Designing a minibinder against an actinomycete phosphopantetheine-binding domain

The most distinctive residue of this site is the serine of an Asp-Ser-Leu motif, where carrier proteins typically attach their phosphopantetheine arm. In our target, a phosphopantetheine-binding domain from Actinomycetes, it begins a helix that displays leucines among charged and polar side chains.

Target sequence: MKQMTLSALEEIMHTCAGDDESTDSFQQAPERAFADLGYDSLALLETQSVIRREYGVDLSEQALSEAETPQQLVDLVNRCLSAA

Starting minibinder, 69 residues: SGAVDAALAAVERQFTDPRVVHMARRLARLFRETDPAERASLIEFLLAKTPSRGYRRMLRLFGRIVLGN

Backbone model:
Amino acid sequence: MKQMTLSALEEIMHTCAGDDESTDSFQQAPERAFADLGYDSLALLETQSVIRREYGVDLSEQALSEAETPQQLVDLVNRCLSAA
Amino acid sequence: SGAVDAALAAVERQFTDPRVVHMARRLARLFRETDPAERASLIEFLLAKTPSRGYRRMLRLFGRIVLGN
Repeated sequence: MKQMTLSALEEIMHTCAGDDESTDSFQQAPERAFADLGYDSLALLETQSVIRREYGVDLSEQALSEAETPQQLVDLVNRCLSAA
Repeated sequence: SGAVDAALAAVERQFTDPRVVHMARRLARLFRETDPAERASLIEFLLAKTPSRGYRRMLRLFGRIVLGN
């Protein structure tokens, strides 16, 4: 059973956004907003594209807008995987 | 895609801020992998989320070209 982890999400977003990551890892700050971690909305869209390819999960734009933190996005993806 | 390439070229011609041009290159890469039918909603998502006037100006130019306006 495949599931997303905070580490997997961080790797995806680091790859999409390059090397401008904050000093805090997602495991150290799972509830901090993406904007406060230095990720913009384009990084979220790039991440959604990778998630669709690697996990087969197609997040709606509203769902993506509501997942403001790494933990919320991981939980969202894993809920979608469970429903599949 | 011709429209995505044209939009990026227009941004590179009209914008000097390297951060804005870098964002446009990322957007072009995303749109090459994205169903054209989704482009309008992606532009609207980005416009709603960005506070920067420079990035919004780039998004409007880029969007006008890729959406055929």

All structures and binding effects described here are computed, and none is measured.

The starting binder faces the target with its second and third helices. Helix 2 lies against target L42 and L45 and reaches the charged target residues D40, E46 and R53. Helix 3 meets the same leucines, the motif serine S41, and target E61 and S65. Each mutant is made from the current lead, initially the starting design, and compared with it.

Mutant 1. Predicted binding after E33R and L46A deteriorates sharply. In the current lead, binder E33 on helix 2 forms a salt bridge with target R53, while binder L46 on helix 3 rests against target S41, L42 and L45. Arginine would put a positive charge opposite another, and alanine would leave the leucines less covered. Either could do harm, but the mutant cannot be placed reliably on the target, and the two effects cannot be separated.

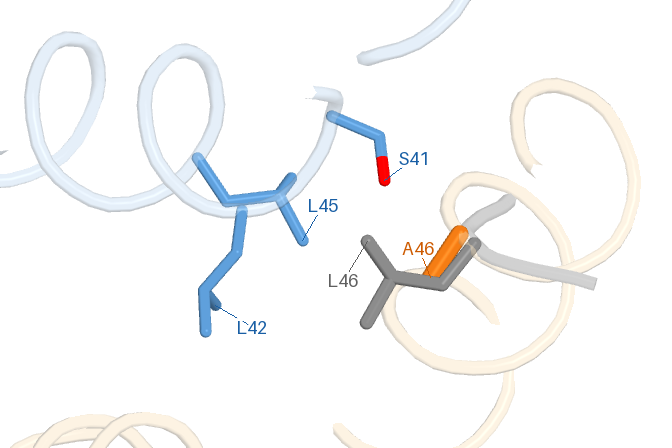
Binder edit L46A beside target S41, L42 and L45, with the old side chain in gray, the new one in orange and target residues in blue. Dashes in these pictures mark polar contacts in a single prediction; the discussion ignores those that don't recur across predictions.

Mutant 2. The computed effect of K49R with R53P on binding is favorable. On helix 3, binder K49 touches target S41 and hydrogen-bonds to target S65; arginine keeps only the first contact. Binder position 53, in helix 4, makes no lasting contact as either arginine or proline. Elsewhere, binder E38 gains a salt bridge to target R52 and binder F45 reaches target L64, while binder M23 leaves target L42. The binder may be settling a little differently, though neither edit can be credited alone. Both are carried forward in the current lead.

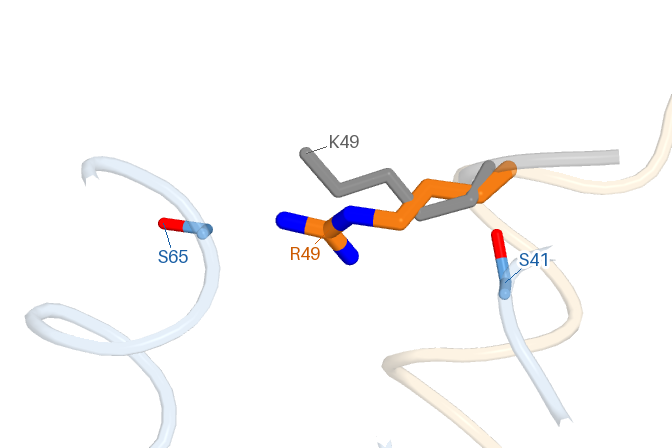
Binder edit K49R with target S41 and S65.

Mutant 3. For L27V with F45N, the direction of predicted binding is steeply downward. Binder L27 on helix 2 only grazes target L42, whereas binder F45 on helix 3 spreads over target L45, L64 and S65. The mutant yields no dependable model of the complex. Exchanging a broad aromatic ring for a small polar amide is the likelier cause, but the valine may contribute.

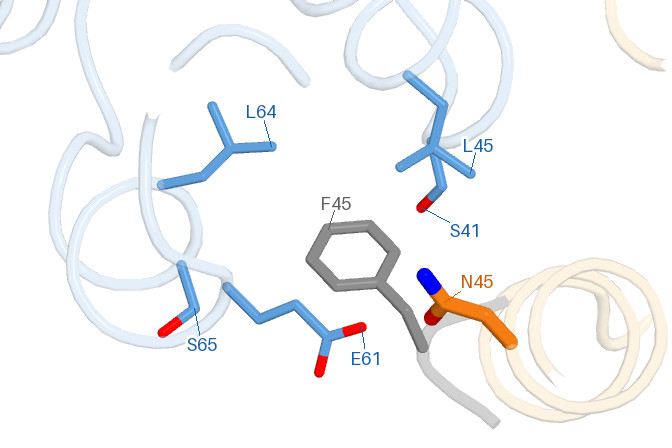
Binder edit F45N with target S41, L45, E61, L64 and S65.

Mutant 4. Modelled binding after R26L deteriorates greatly. Binder R26 on helix 2 forms salt bridges with both D40 and E46 of the target and lies against target L42. Leucine could offer nonpolar contact but cannot pair with either carboxylate. No convincing bound arrangement emerges, which suggests that hydrophobic contact is insufficient here.

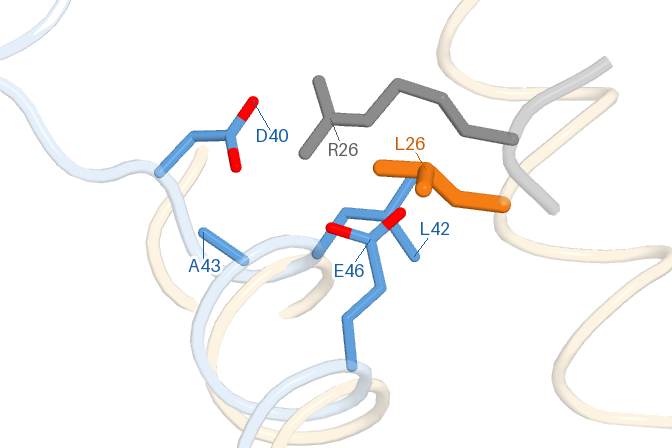
Binder edit R26L, overlaid on the current lead's pose, with target D40, L42, A43 and E46.

Mutant 5. The predicted effect of R49E on binding is detrimental. Glutamate touches target S41 as arginine does, but the salt bridge from binder E38 to target R52 disappears. Since the target is acidic overall, reversing this charge plausibly makes the approach of helix 3 less favorable, even with the local contact intact.

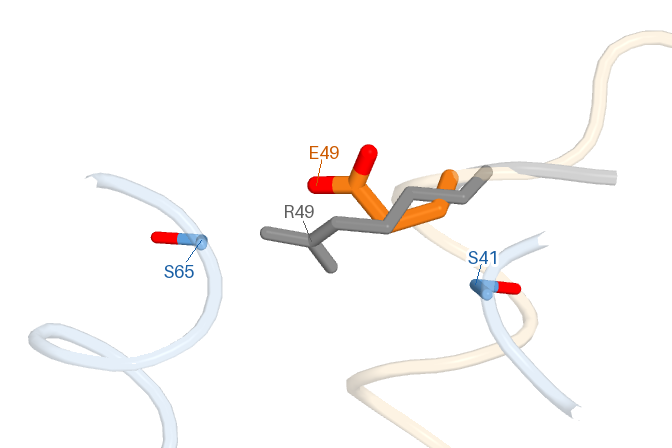
Binder edit R49E near target S41 and S65.

Mutant 6. With L46P and R49K, computed binding moves downward. Binder L46 covers target S41, L42 and L45, of which proline retains only L45. Lysine stays against target S41 and recovers the hydrogen bond to target S65. Binder M23 and L30 pick up target L42 and E46, respectively, and binder E44 comes close to the similarly charged target E61. Lost packing, that repulsion and proline's tendency to disturb the middle of a helix are all possible causes, and the lysine's share is unknown.

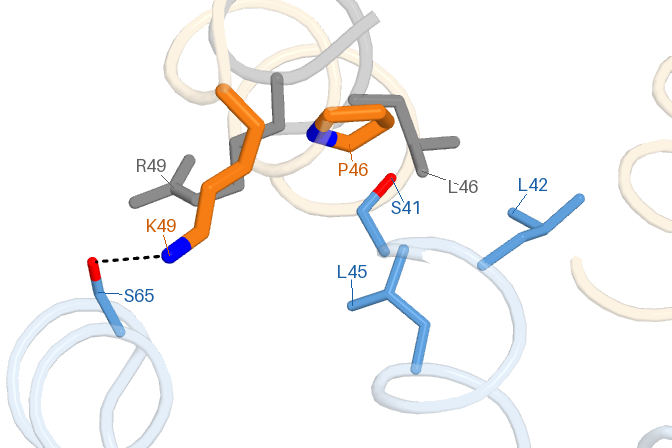
Binder edits L46P and R49K with target S41, L42, L45 and S65.

Mutant 7. Binding after R26Y is predicted to deteriorate severely. Tyrosine is large and can donate a hydrogen bond, but it lacks the positive charge that arginine presents to target D40 and E46. The mutant's position on the target is uncertain. Bulk with a polar tip appears to be a poor substitute for the salt bridges.

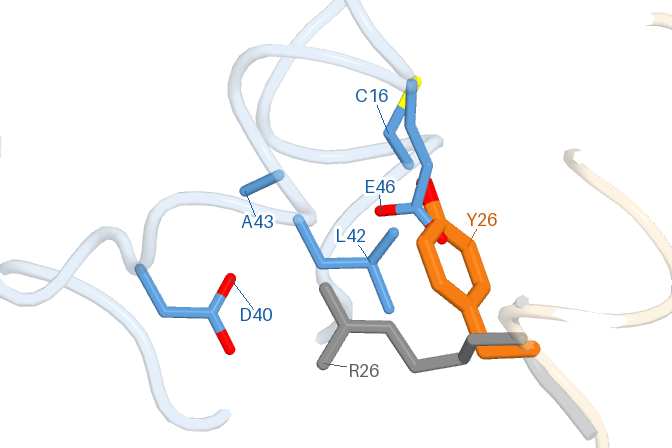
Binder edit R26Y, overlaid on the current lead's pose, with target C16, D40, L42, A43 and E46.

Mutant 8. The modelled effect of binder S41R on binding is roughly neutral. This helix 3 serine hydrogen-bonds to target E61. Arginine merely brushes that glutamate, and binder F45 loses its contact with target S65. Notice that no salt bridge forms: opposite charges also need suitable geometry. The current lead keeps its serine.

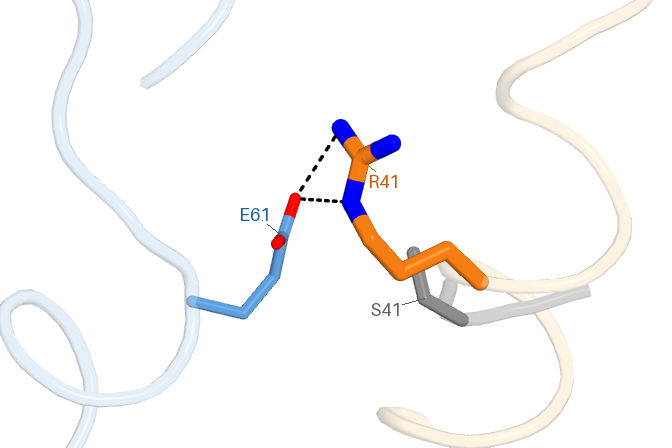
Binder edit S41R beside target E61.

Mutant 9. For L30I, the direction of predicted binding is sharply downward. Binder L30 on helix 2 sits against target L45, but isoleucine contacts target E46 instead. Binder M23 regains target L42, while binder E38 loses its salt bridge to target R52. Leucine and isoleucine are the same size, so the likely issue is shape: branching next to the backbone seems to steer the side chain away from its hydrophobic partner.

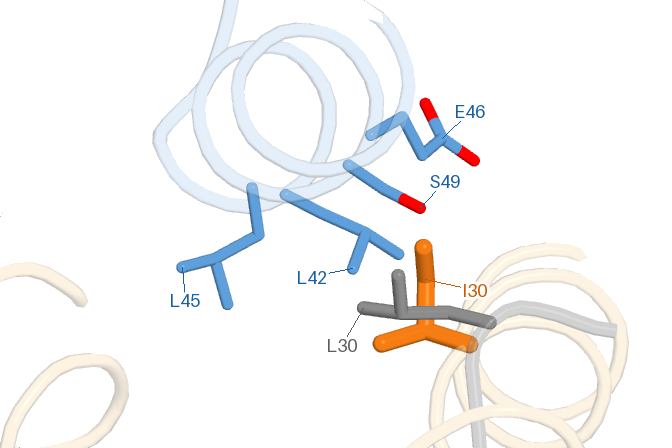
Binder edit L30I with target L42, L45, E46 and S49.

Mutant 10. Computed binding after F45L deteriorates greatly. The binder's phenylalanine spans target L45, L64 and S65, whereas leucine reaches only target L45. This single edit indicates that being hydrophobic is not enough. The ring's breadth probably lets it bridge two target helices.

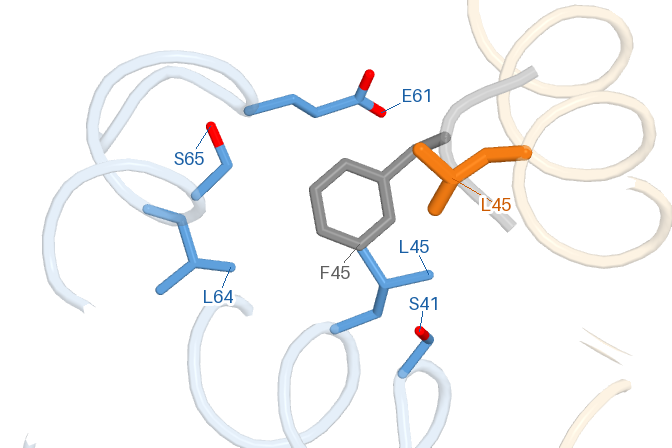
Binder edit F45L with target S41, L45, E61, L64 and S65.

Mutant 11. The expected effect of R26Y with L27F on binding is strongly detrimental. The edits remove the arginine that pairs with target D40 and E46 and enlarge a side chain that skims target L42. No trustworthy complex results. R26Y fares very poorly by itself, so we learn only that phenylalanine next door does not rescue it.

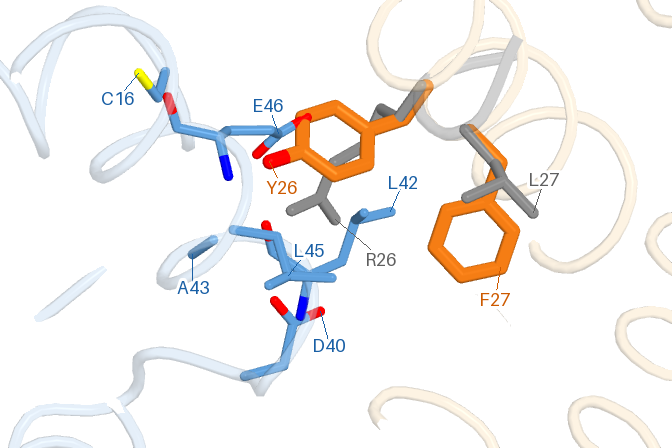
Binder edits R26Y and L27F, overlaid on the current lead's pose, with target C16, D40, L42, A43, L45 and E46.

Mutant 12. With L30V and F45V, predicted binding moves far downward. Binder L30 and F45 converge on target L45 from separate helices, with the ring extending to target L64 and S65. The mutant has no well-defined placement. Short, beta-branched valines presumably fill neither space, in keeping with the single edits at these positions.

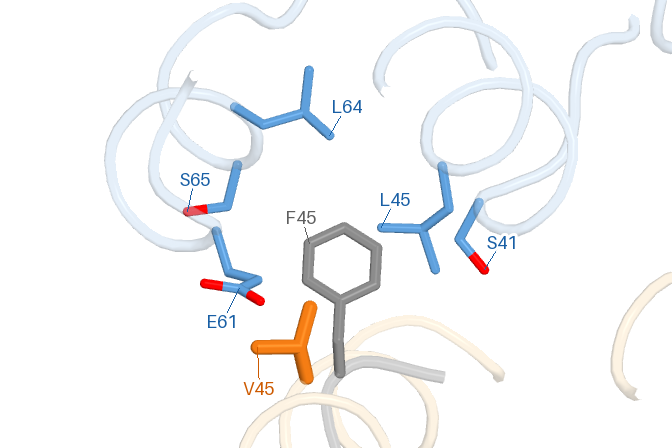
Binder edit F45V with target S41, L45, E61, L64 and S65.

Mutant 13. Modelled binding after R26K deteriorates sharply. Lysine preserves the positive charge, yet the complex is no longer predicted with confidence. Arginine's longer side chain ends in a flat guanidinium group that donates hydrogen bonds in several directions. We can infer that engaging target D40 and E46 together takes this reach and geometry as well as charge.

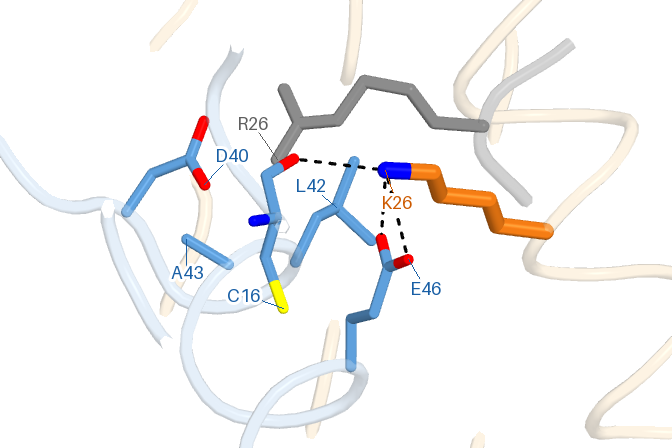
Binder edit R26K with target C16, D40, L42, A43 and E46.

Mutant 14. The computed effect of R26M on binding is highly detrimental. Methionine resembles arginine's flexible stem and might lie against target L42, but it offers no charge to target D40 or E46. Again the bound arrangement is unresolved. Every replacement tried here lacks the guanidinium group, which is the simplest explanation for their shared outcome.

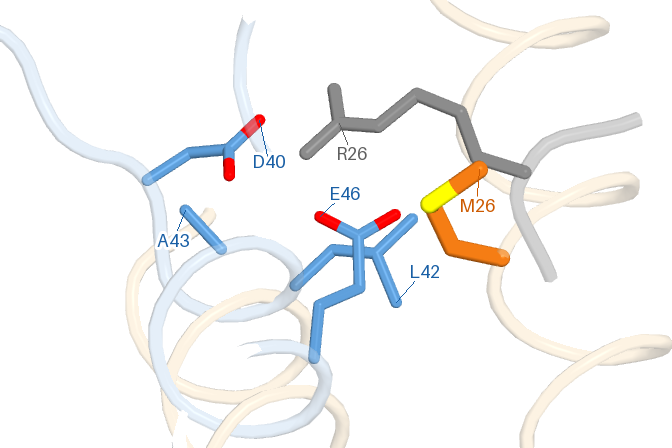
Binder edit R26M, overlaid on the current lead's pose, with target D40, L42, A43 and E46.

Mutant 15. For binder L42K, the direction of predicted binding is upward. The helix 3 leucine contacts only target L45. Lysine keeps that contact and adds a hydrogen bond to target Q48 and a salt bridge to target E61, while binder F45 gains target L44. Lysine seems to suit this border of the hydrophobic patch, with its stem on the leucine and its amine among polar groups. These gains apparently outweigh its proximity to the positive target R52. The mutant becomes the current lead.

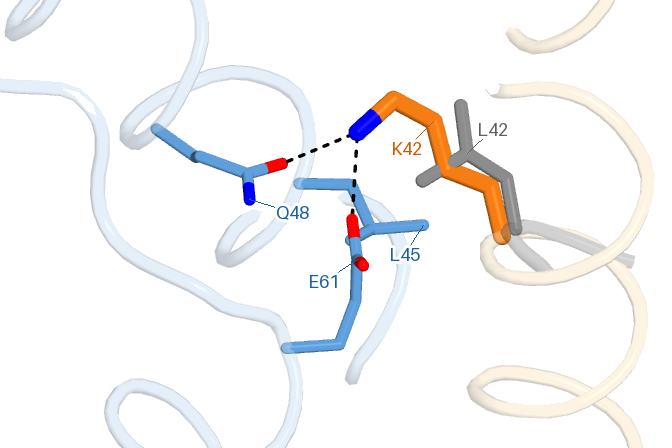
Binder edit L42K with target L45, Q48 and E61.

Mutant 16. Predicted binding after K42A deteriorates. Alanine makes only glancing contact with target L45 and E61, giving up the salt bridge and the hydrogen bond to target Q48. Relief from the like charge of target R52 does not appear to compensate, which supports the idea that lysine contributes useful contacts of its own. Binder K42 is retained.

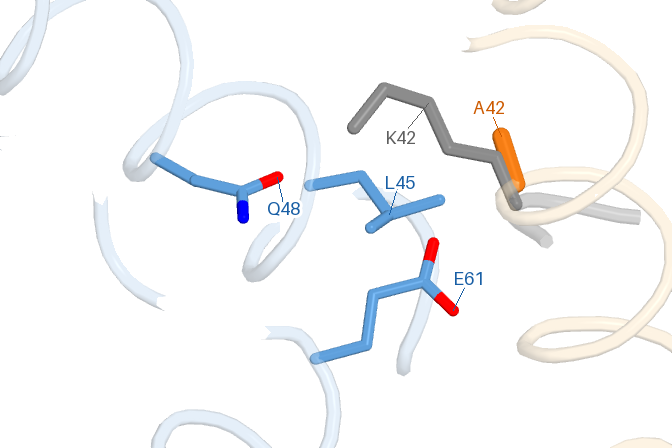
Binder edit K42A with target L45, Q48 and E61.

The best design overall carries L42K, K49R and R53P. It is predicted to bind far better than the start, and its interface is modelled with confidence.

Final sequence: SGAVDAALAAVERQFTDPRVVHMARRLARLFRETDPAERASKIEFLLARTPSPGYRRMLRLFGRIVLGN

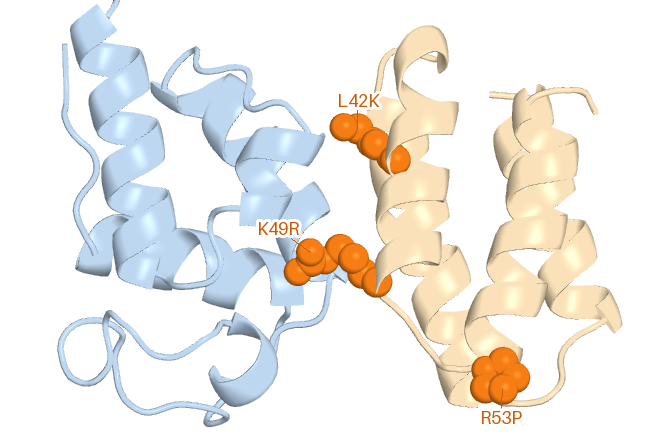
The final complex, with the target in pale blue, the binder in pale orange and side chains that differ from the start as orange spheres.

What does this target want from a binder? At the center, the predictions favor closely fitted hydrophobic cover for target L42 and L45: leucine at binder position 30, phenylalanine at 45 and probably leucine at 46, which is edited only alongside other positions. Binder L27 adds a lighter contact. Beside this patch, they strongly favor arginine at binder position 26, paired with target D40 and E46.

Around the edge, they favor lysine at binder position 42, reaching target Q48 and E61, and arginine over glutamate at binder position 49. The benefit of binder R49 over lysine is seen only together with P53. Binder E33 and E38 complement target R53 and R52, though neither is tested alone, and binder position 41 accepts serine or arginine.

The predictions argue against replacing binder R26, even with lysine, and against beta-branching at binder position 30, a smaller side chain at 45, alanine at 42 or a negative charge at 49. Alanine and proline at binder position 46 are probably also best avoided.